The target was the YlqD protein from Salsuginibacillus.

Target sequence: MKIKKQAVVKQVLTPSYREKLNEELETKRRRLQTEIEQLEFQLQQRIKENSDPKRRRFLKEKYEKEMKERKEKIERSSFQASRIEALPDDTELPVDRVDVEAHVEVGDVWDDVYQEDEIIVEDGRVKAIRKRGET

Starting nanobody sequence (both chains numbered sequentially): QVQLVESGGGLVQAGGSLRLSCAASGYISDIFDIGWYRQAPGKERELVAGIIIATDSTYYADSVKGRFTISRDNAKNTVYLQMNSLKPEDTAVYYCAALTLGELFEYYWGQGTQVTVSS

The predicted pose of the binder on its target:
């Protein structure tokens, strides 16, 4: 009898894949920096439209909170990049999930049949297909 | 989709110890690293410690090196933070966090557990 289960896709950390990951993290940081700049501009416009000191303080606190949150995400992204840089080449990193088929027969150990498979990809090619926990 | 549940927080005197636990469930095979952040009142959430699943490599904030130890039990999908030689400045809400490397580098957070260190 056929059932559906999932496999984890793992990418081999090659020099090419390192470059791809760092580029994705840098793009995320650039987007967050652009959002901070937009928030600064919006704050300046809102302050110009409001002369009440109490209203200006409220607006400043609101926008500074939003900008602070994005600055924290940039910091975490930079730390993520340094963690990846420190990893050995050929480390296998989980990056995705896909559906796969499994066969089940009377007498099978259910956990063994349903445990996730691993699909190992290296620079665009399937390098290995393993059951989770096999070496 | 990863769910994290923290436990083990509480009140302790300076110099004391606590052990925090973080139980992970859901798509746990997607986790790149898992660890702990903390947030004191009026401060930013800051890294405490973490472990990279693929290599079991650990990392620590400078402020906790030598006092805190992160470990995991793969059979229970649980990460532990052993906190020794606790100081009043360690008082914070401690959050378990997992990072997945999918398209957007997504963080998953627990609800937080309070740690209070009295002088």

All structures and binding outcomes described here were computed, and none was measured.

The first variant, with tyrosine in place of the binder's Asp30 and arginine in place of Tyr59, was predicted to be damaging. In CDR1, Asp30 had formed a salt bridge with target Arg97; tyrosine lay along the strand from Val95 to Arg97 but could not pair charges. In CDR2, the arginine kept the old contacts with target Phe79 and Arg83 while bringing two positive charges together. Either effect could have contributed, and the starting sequence remained the working design.

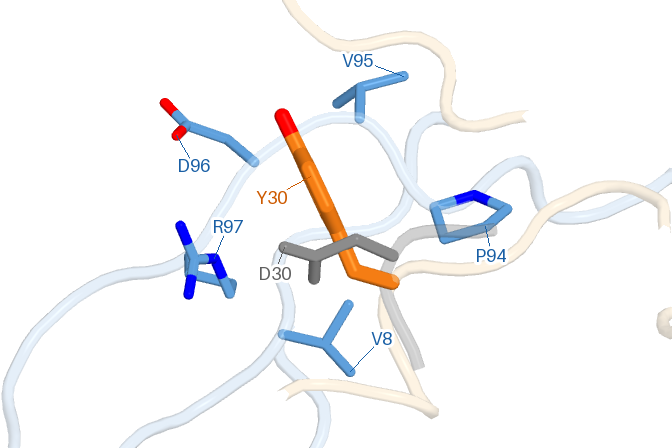
Tyrosine in place of Asp30 near target Val95, Asp96 and Arg97, with the old side chain gray, the new one orange and target residues blue. Throughout, dashed lines are the polar contacts of just the one model drawn; the discussion ignores those that don't recur across predictions.

Predicted affinity decreased with phenylalanine in place of Tyr27, threonine in place of Ile52 and tyrosine in place of Phe105. Position 27 kept target Arg97 but lost Gln6. Thr52 traded packing against target Arg83 and Leu87 for a hydrogen bond to Arg83, while Tyr105 in CDR3 stayed against target Leu21 and Leu25 and hydrogen-bonded to Glu24. The new polar contacts may not have repaid the lost packing, and the mutations were discarded.

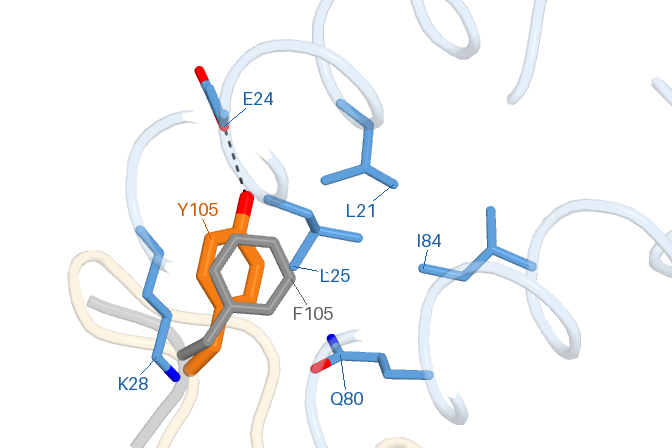
Tyrosine in place of Phe105, beside target Leu21, Glu24, Leu25 and Lys28.

Phenylalanine in place of Ser29, glutamine in place of Thr55 and leucine in place of Gly102 were together predicted to be severely damaging. Ser29 had hydrogen-bonded to target Glu116, whereas the other two positions had only grazed the target. All three side chains grew, so crowding was possible, but the complex could not be modelled reliably enough to identify a cause.

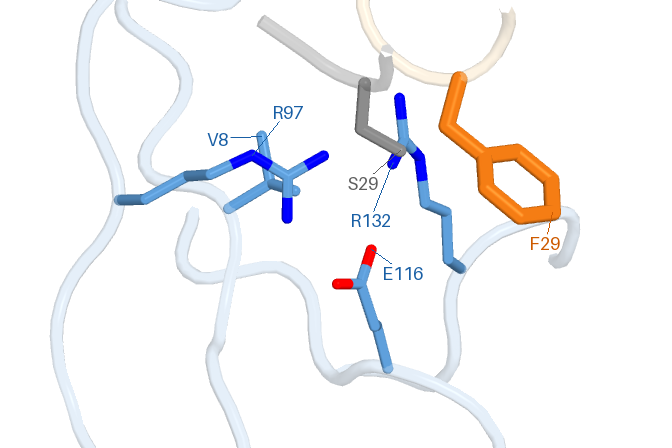
Phenylalanine in place of Ser29, with target Val8, Arg97, Glu116 and Arg132.

With tyrosine in place of Phe32, alanine in place of Gly102 and leucine in place of Tyr107, predicted affinity decreased sharply. Phe32 had rested on target Leu87 and Leu93, a nonpolar patch that might accept a hydroxyl poorly. Tyr107 had lain against target Arg76 and made a hydrogen bond to Gln80 that a leucine side chain cannot supply. These explanations stayed tentative because no dependable binding geometry emerged, and the working design was unchanged.

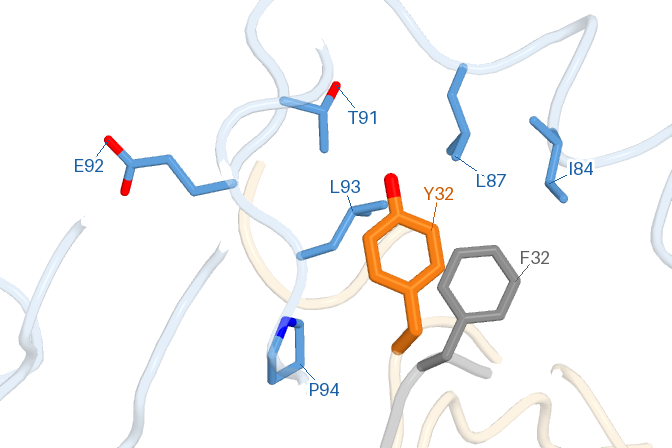
Tyrosine in place of Phe32, among target Ile84, Leu87 and Leu93.

Valine in place of Leu99 and phenylalanine in place of Gly102, both in CDR3, were predicted to be advantageous. Valine preserved the contact with target Gln80. Where glycine had scarcely reached target Val95, the new ring covered Val95, Asp96 and Arg97. The binder's Phe32 and Leu101 also gained packing against target Ile84 and Val95, respectively. Fuller coverage of the strand was a plausible explanation, although neither mutation was tested alone. Both entered the working design.

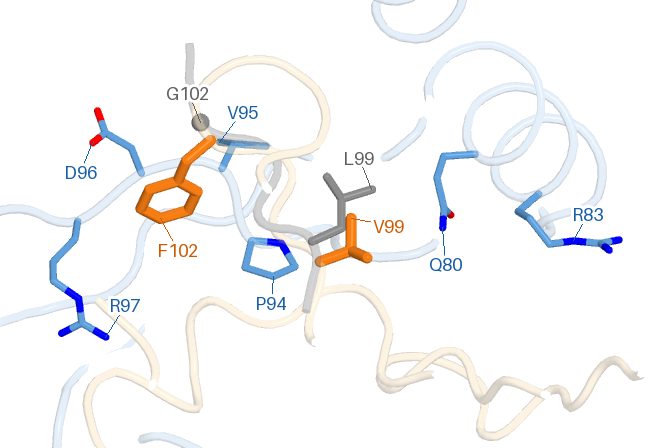
Phenylalanine in place of Gly102 and valine in place of Leu99, with target Gln80 and Val95 to Arg97.

The next variant carried glycine in place of Asp33, isoleucine in place of Phe102 and tyrosine in place of Phe105, and predicted affinity decreased steeply. Position 33 lost its marginal contact with target Gln80, and Ile102 no longer reached Arg97. Tyr105 left target Leu25, Gln80 and Ile84 to lie against Lys28 and hydrogen-bond to Ser77. Its hydroxyl may have favored this move away from nonpolar partners. None of the mutations was kept.

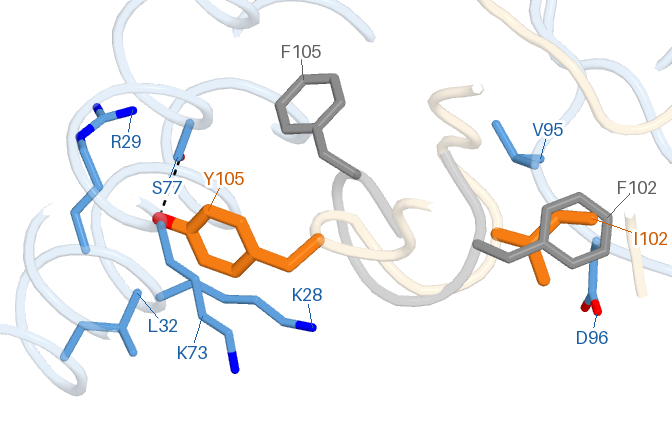
Tyrosine in place of Phe105 and isoleucine in place of Phe102, with target Lys28, Ser77, Val95 and Asp96.

Leucine in place of Ala54, combined with leucine in place of Phe102, was predicted to be damaging. Leu54 in CDR2 packed against target Thr91, Leu93 and Pro94, where alanine had made little contact, but Leu102 held only Val95 and Asp96, losing Arg97. Added packing at one position thus did not ensure an overall gain, and the pair was dropped.

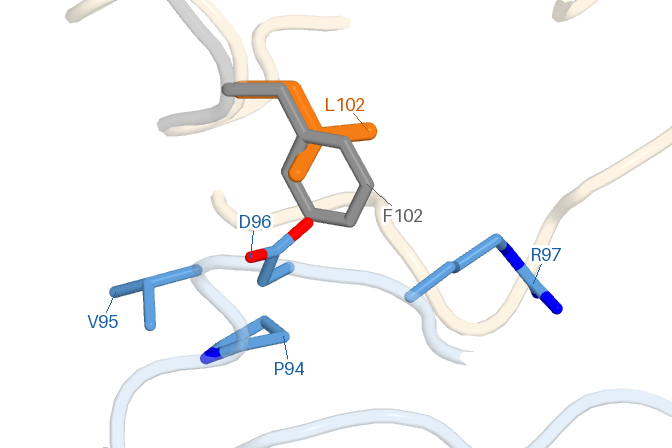
Leucine in place of Phe102, beside the target stretch from Pro94 to Arg97.

Leucine in place of Ser29 and glutamate in place of Tyr107 were predicted to be tolerated, with little net change. Ser29 had touched target Val8 and hydrogen-bonded to Glu116 and Arg132; Leu29 had only a backbone hydrogen bond to Arg132. Glu107 gave up the hydrogen bond to target Gln80 but formed a salt bridge with Arg76. A loss and a gain may have cancelled, and the working design stayed as it was.

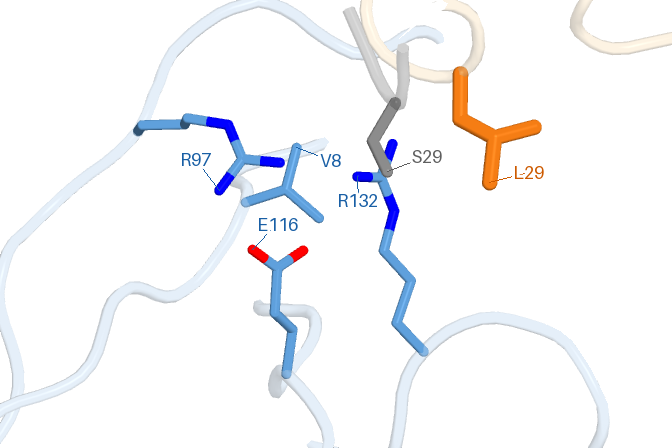
Leucine in place of Ser29, near target Val8, Glu116 and Arg132.

Predicted affinity decreased for threonine in place of Ser29, glutamine in place of Asp30 and serine in place of Thr55. Threonine kept the hydrogen bond to target Glu116, and position 55 remained peripheral. Gln30, however, lost the salt bridge with target Arg97 and offered almost no packing in exchange, which may explain the result. The variant was set aside.

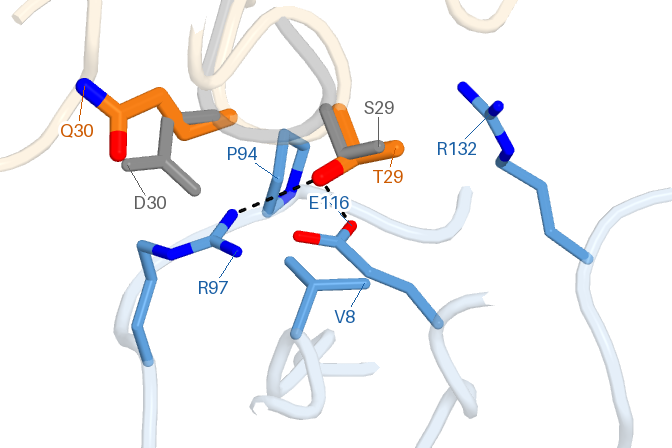
Threonine in place of Ser29 and glutamine in place of Asp30, with target Val8, Arg97, Glu116 and Arg132.

A variant with tyrosine in place of Asp30 and leucine in place of Asp33 was predicted to be strongly damaging. Tyr30 exchanged the salt bridge with target Arg97 for packing, and Leu33 met target Phe79. The binder's Phe102 also lost Arg97, and its Tyr27 and Glu103 lost hydrogen bonds to target Gln6 and Lys28. The contacts did not readily explain so large a decline, and neither mutation was retained.

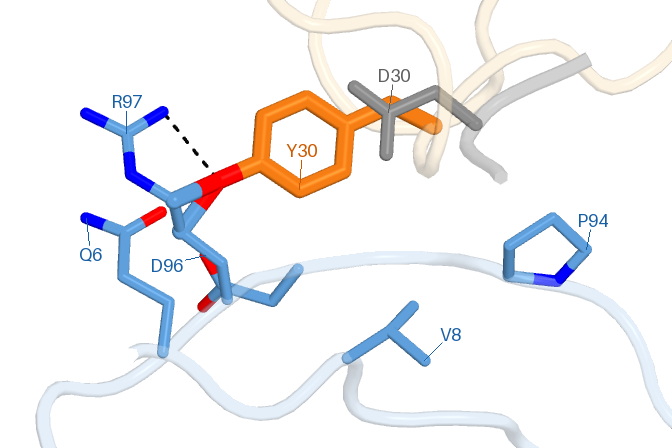
Tyrosine in place of Asp30, with target Gln6, Asp96 and Arg97.

Predicted affinity increased with leucine in place of Asp30, glycine in place of Leu104 and glutamate in place of Tyr107. Leu30 packed against target Asp96 and Arg97, showing that the salt bridge there was dispensable in this combination. Gly104 surrendered most of leucine's contact with the target helix at Glu24, Leu25 and Lys28, while neighboring Phe105 gained target Leu21, perhaps because the loop had more freedom. Glu107 again paired with target Arg76. The contributions could not be separated, and all three mutations were carried forward.

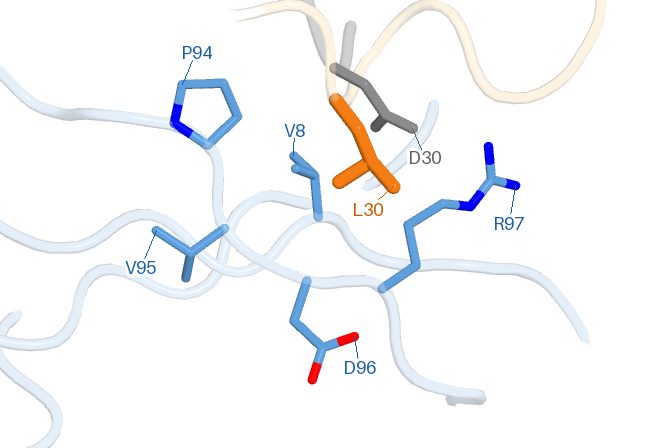
Leucine in place of Asp30, beside target Asp96 and Arg97.

Glutamate in place of Asp33 and proline in place of Ile53 were predicted to be advantageous. Aspartate had made no stable contact, whereas glutamate, one methylene longer, lay against target Arg83 and formed a salt bridge with it. Neither residue at position 53 engaged the target consistently, although proline may have stiffened CDR2. The salt bridge was the more visible change, but its effect was not isolated. Both mutations joined the working design.

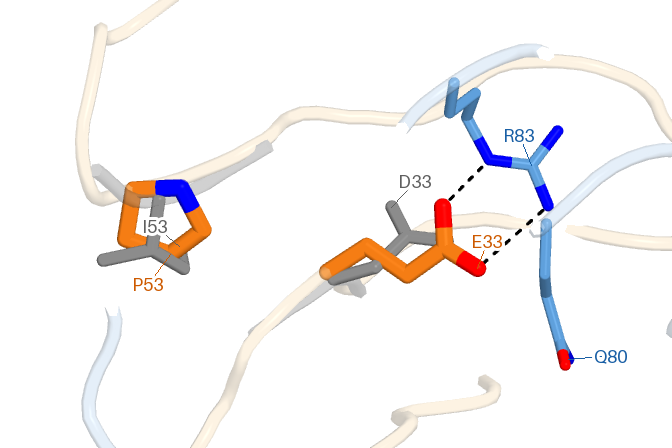
Glutamate in place of Asp33 and proline in place of Ile53, with target Gln80 and Arg83.

When methionine was put in place of Ile52 and arginine in place of Ala54, predicted affinity decreased. Methionine kept the packing against target Arg83 and Leu87, and arginine added a hydrogen bond to the backbone of target Glu92. The contacts offered no clear explanation, though ordering two flexible side chains may have been costly. The variant was not adopted.

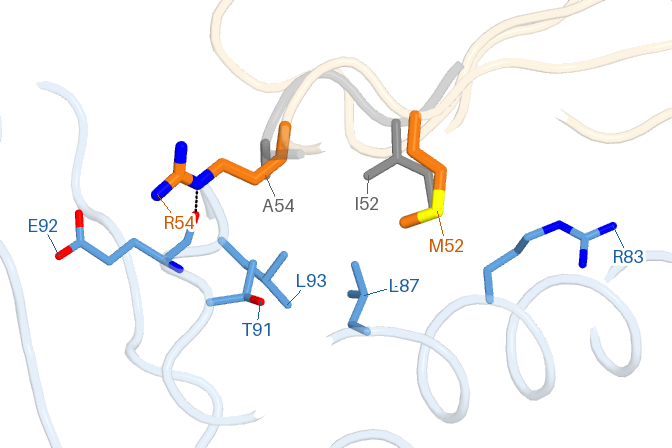
Methionine in place of Ile52 and arginine in place of Ala54, with target Arg83, Leu87 and Glu92.

Leucine in place of Glu33 and methionine in place of Phe102 were predicted to be tolerated, leaving the design about level. Leu33 abandoned the salt bridge with target Arg83 and packed against Phe79, while Met102 only brushed target Val95 and Asp96. New framework contacts, including Leu47 against target Phe79, may have compensated. Glu33 and Phe102 stayed in the working design, although neither appeared indispensable.

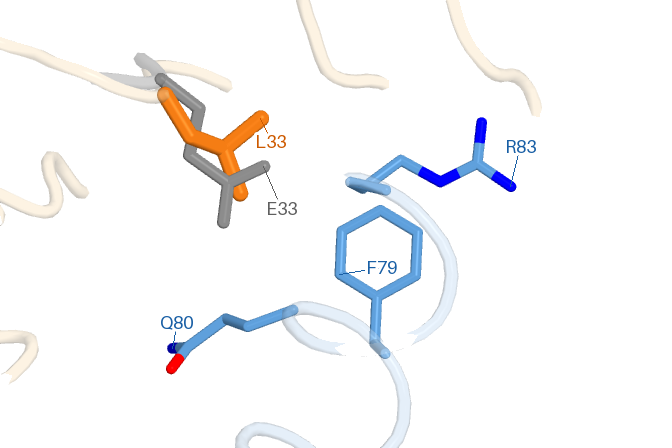
Leucine in place of Glu33, among target Phe79, Gln80 and Arg83.

Arginine in place of Tyr59, alanine in place of Phe105 and phenylalanine in place of Glu107 were predicted to be damaging. Arg59 replaced a hydrogen bond to target Arg83 with a close approach of like charges. Ala105 kept the backbone hydrogen bond to target Lys28 but lost the ring's packing against Leu21, Leu25, Gln80 and Ile84. Phe107 lay against target Arg76 and Gln80 without a salt bridge. Each was a plausible liability, and none was kept.

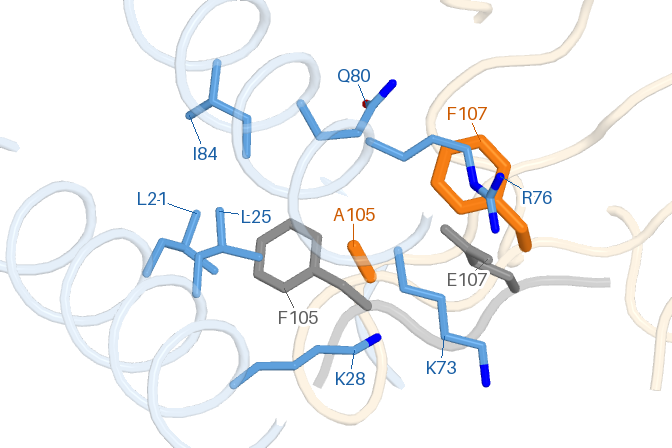
Alanine in place of Phe105 and phenylalanine in place of Glu107, with target Leu21, Leu25, Arg76, Gln80 and Ile84.

Glutamine in place of Glu33, arginine in place of Ile52 and alanine in place of Tyr59 decreased predicted affinity greatly. All three faced target Arg83. Gln33 reduced the salt bridge to a hydrogen bond, Arg52 brought a positive charge alongside despite hydrogen-bonding to the target backbone, and Ala59 was too short for much contact. Together they probably left Arg83 in much less favorable surroundings, and the variant was rejected.

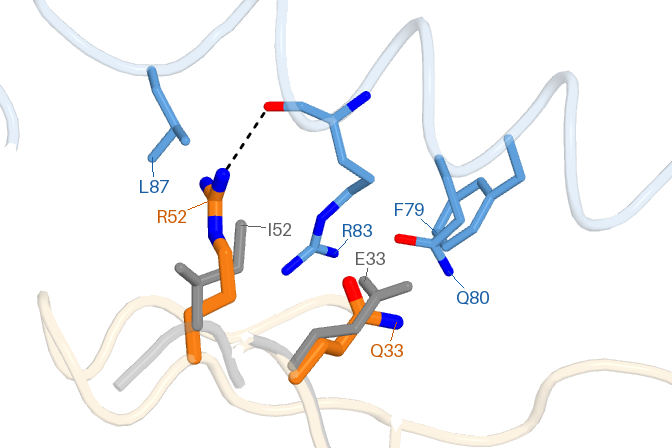
Arginine in place of Ile52 and glutamine in place of Glu33, around target Arg83 and Leu87.

The best design overall was therefore the working design carrying Leu30, Glu33, Pro53, Val99, Phe102, Gly104 and Glu107. Its interface was modelled with confidence, and its predicted affinity was far above that of the starting nanobody.

Final sequence: QVQLVESGGGLVQAGGSLRLSCAASGYISLIFEIGWYRQAPGKERELVAGIIPATDSTYYADSVKGRFTISRDNAKNTVYLQMNSLKPEDTAVYYCAAVTLFEGFEEYWGQGTQVTVSS

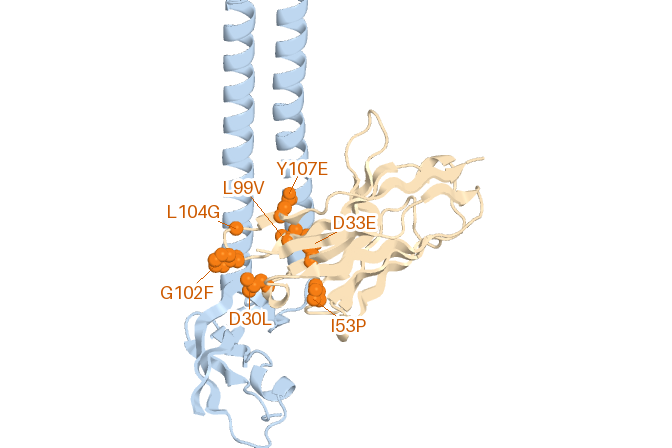
The whole final complex, with the target pale blue, the binder pale orange and side chains that differ from the start as orange spheres.

The predictions favored a binder that covered the target's nonpolar patches and complemented its helical arginines. Phe105 packed against target Leu21, Leu25 and Ile84, Phe32 against Ile84, Leu87 and Leu93, and Ile52 against Arg83 and Leu87. Along the target strand from Leu93 to Arg97, the preferred side chains were hydrophobic: Leu30, Leu101 and Phe102. Glutamates at binder positions 33 and 107 paired with target Arg83 and Arg76, Tyr59 added a hydrogen bond to Arg83, and the small, polar Ser29 bonded to target Glu116.

Because mutations were always made in groups, the warnings were likewise inferences. The predictions argued against arginine at binder positions 52 or 59, near target Arg83, against tyrosine at 30, 32 or 105, against removing the ring at 105, and against bulky side chains at 54.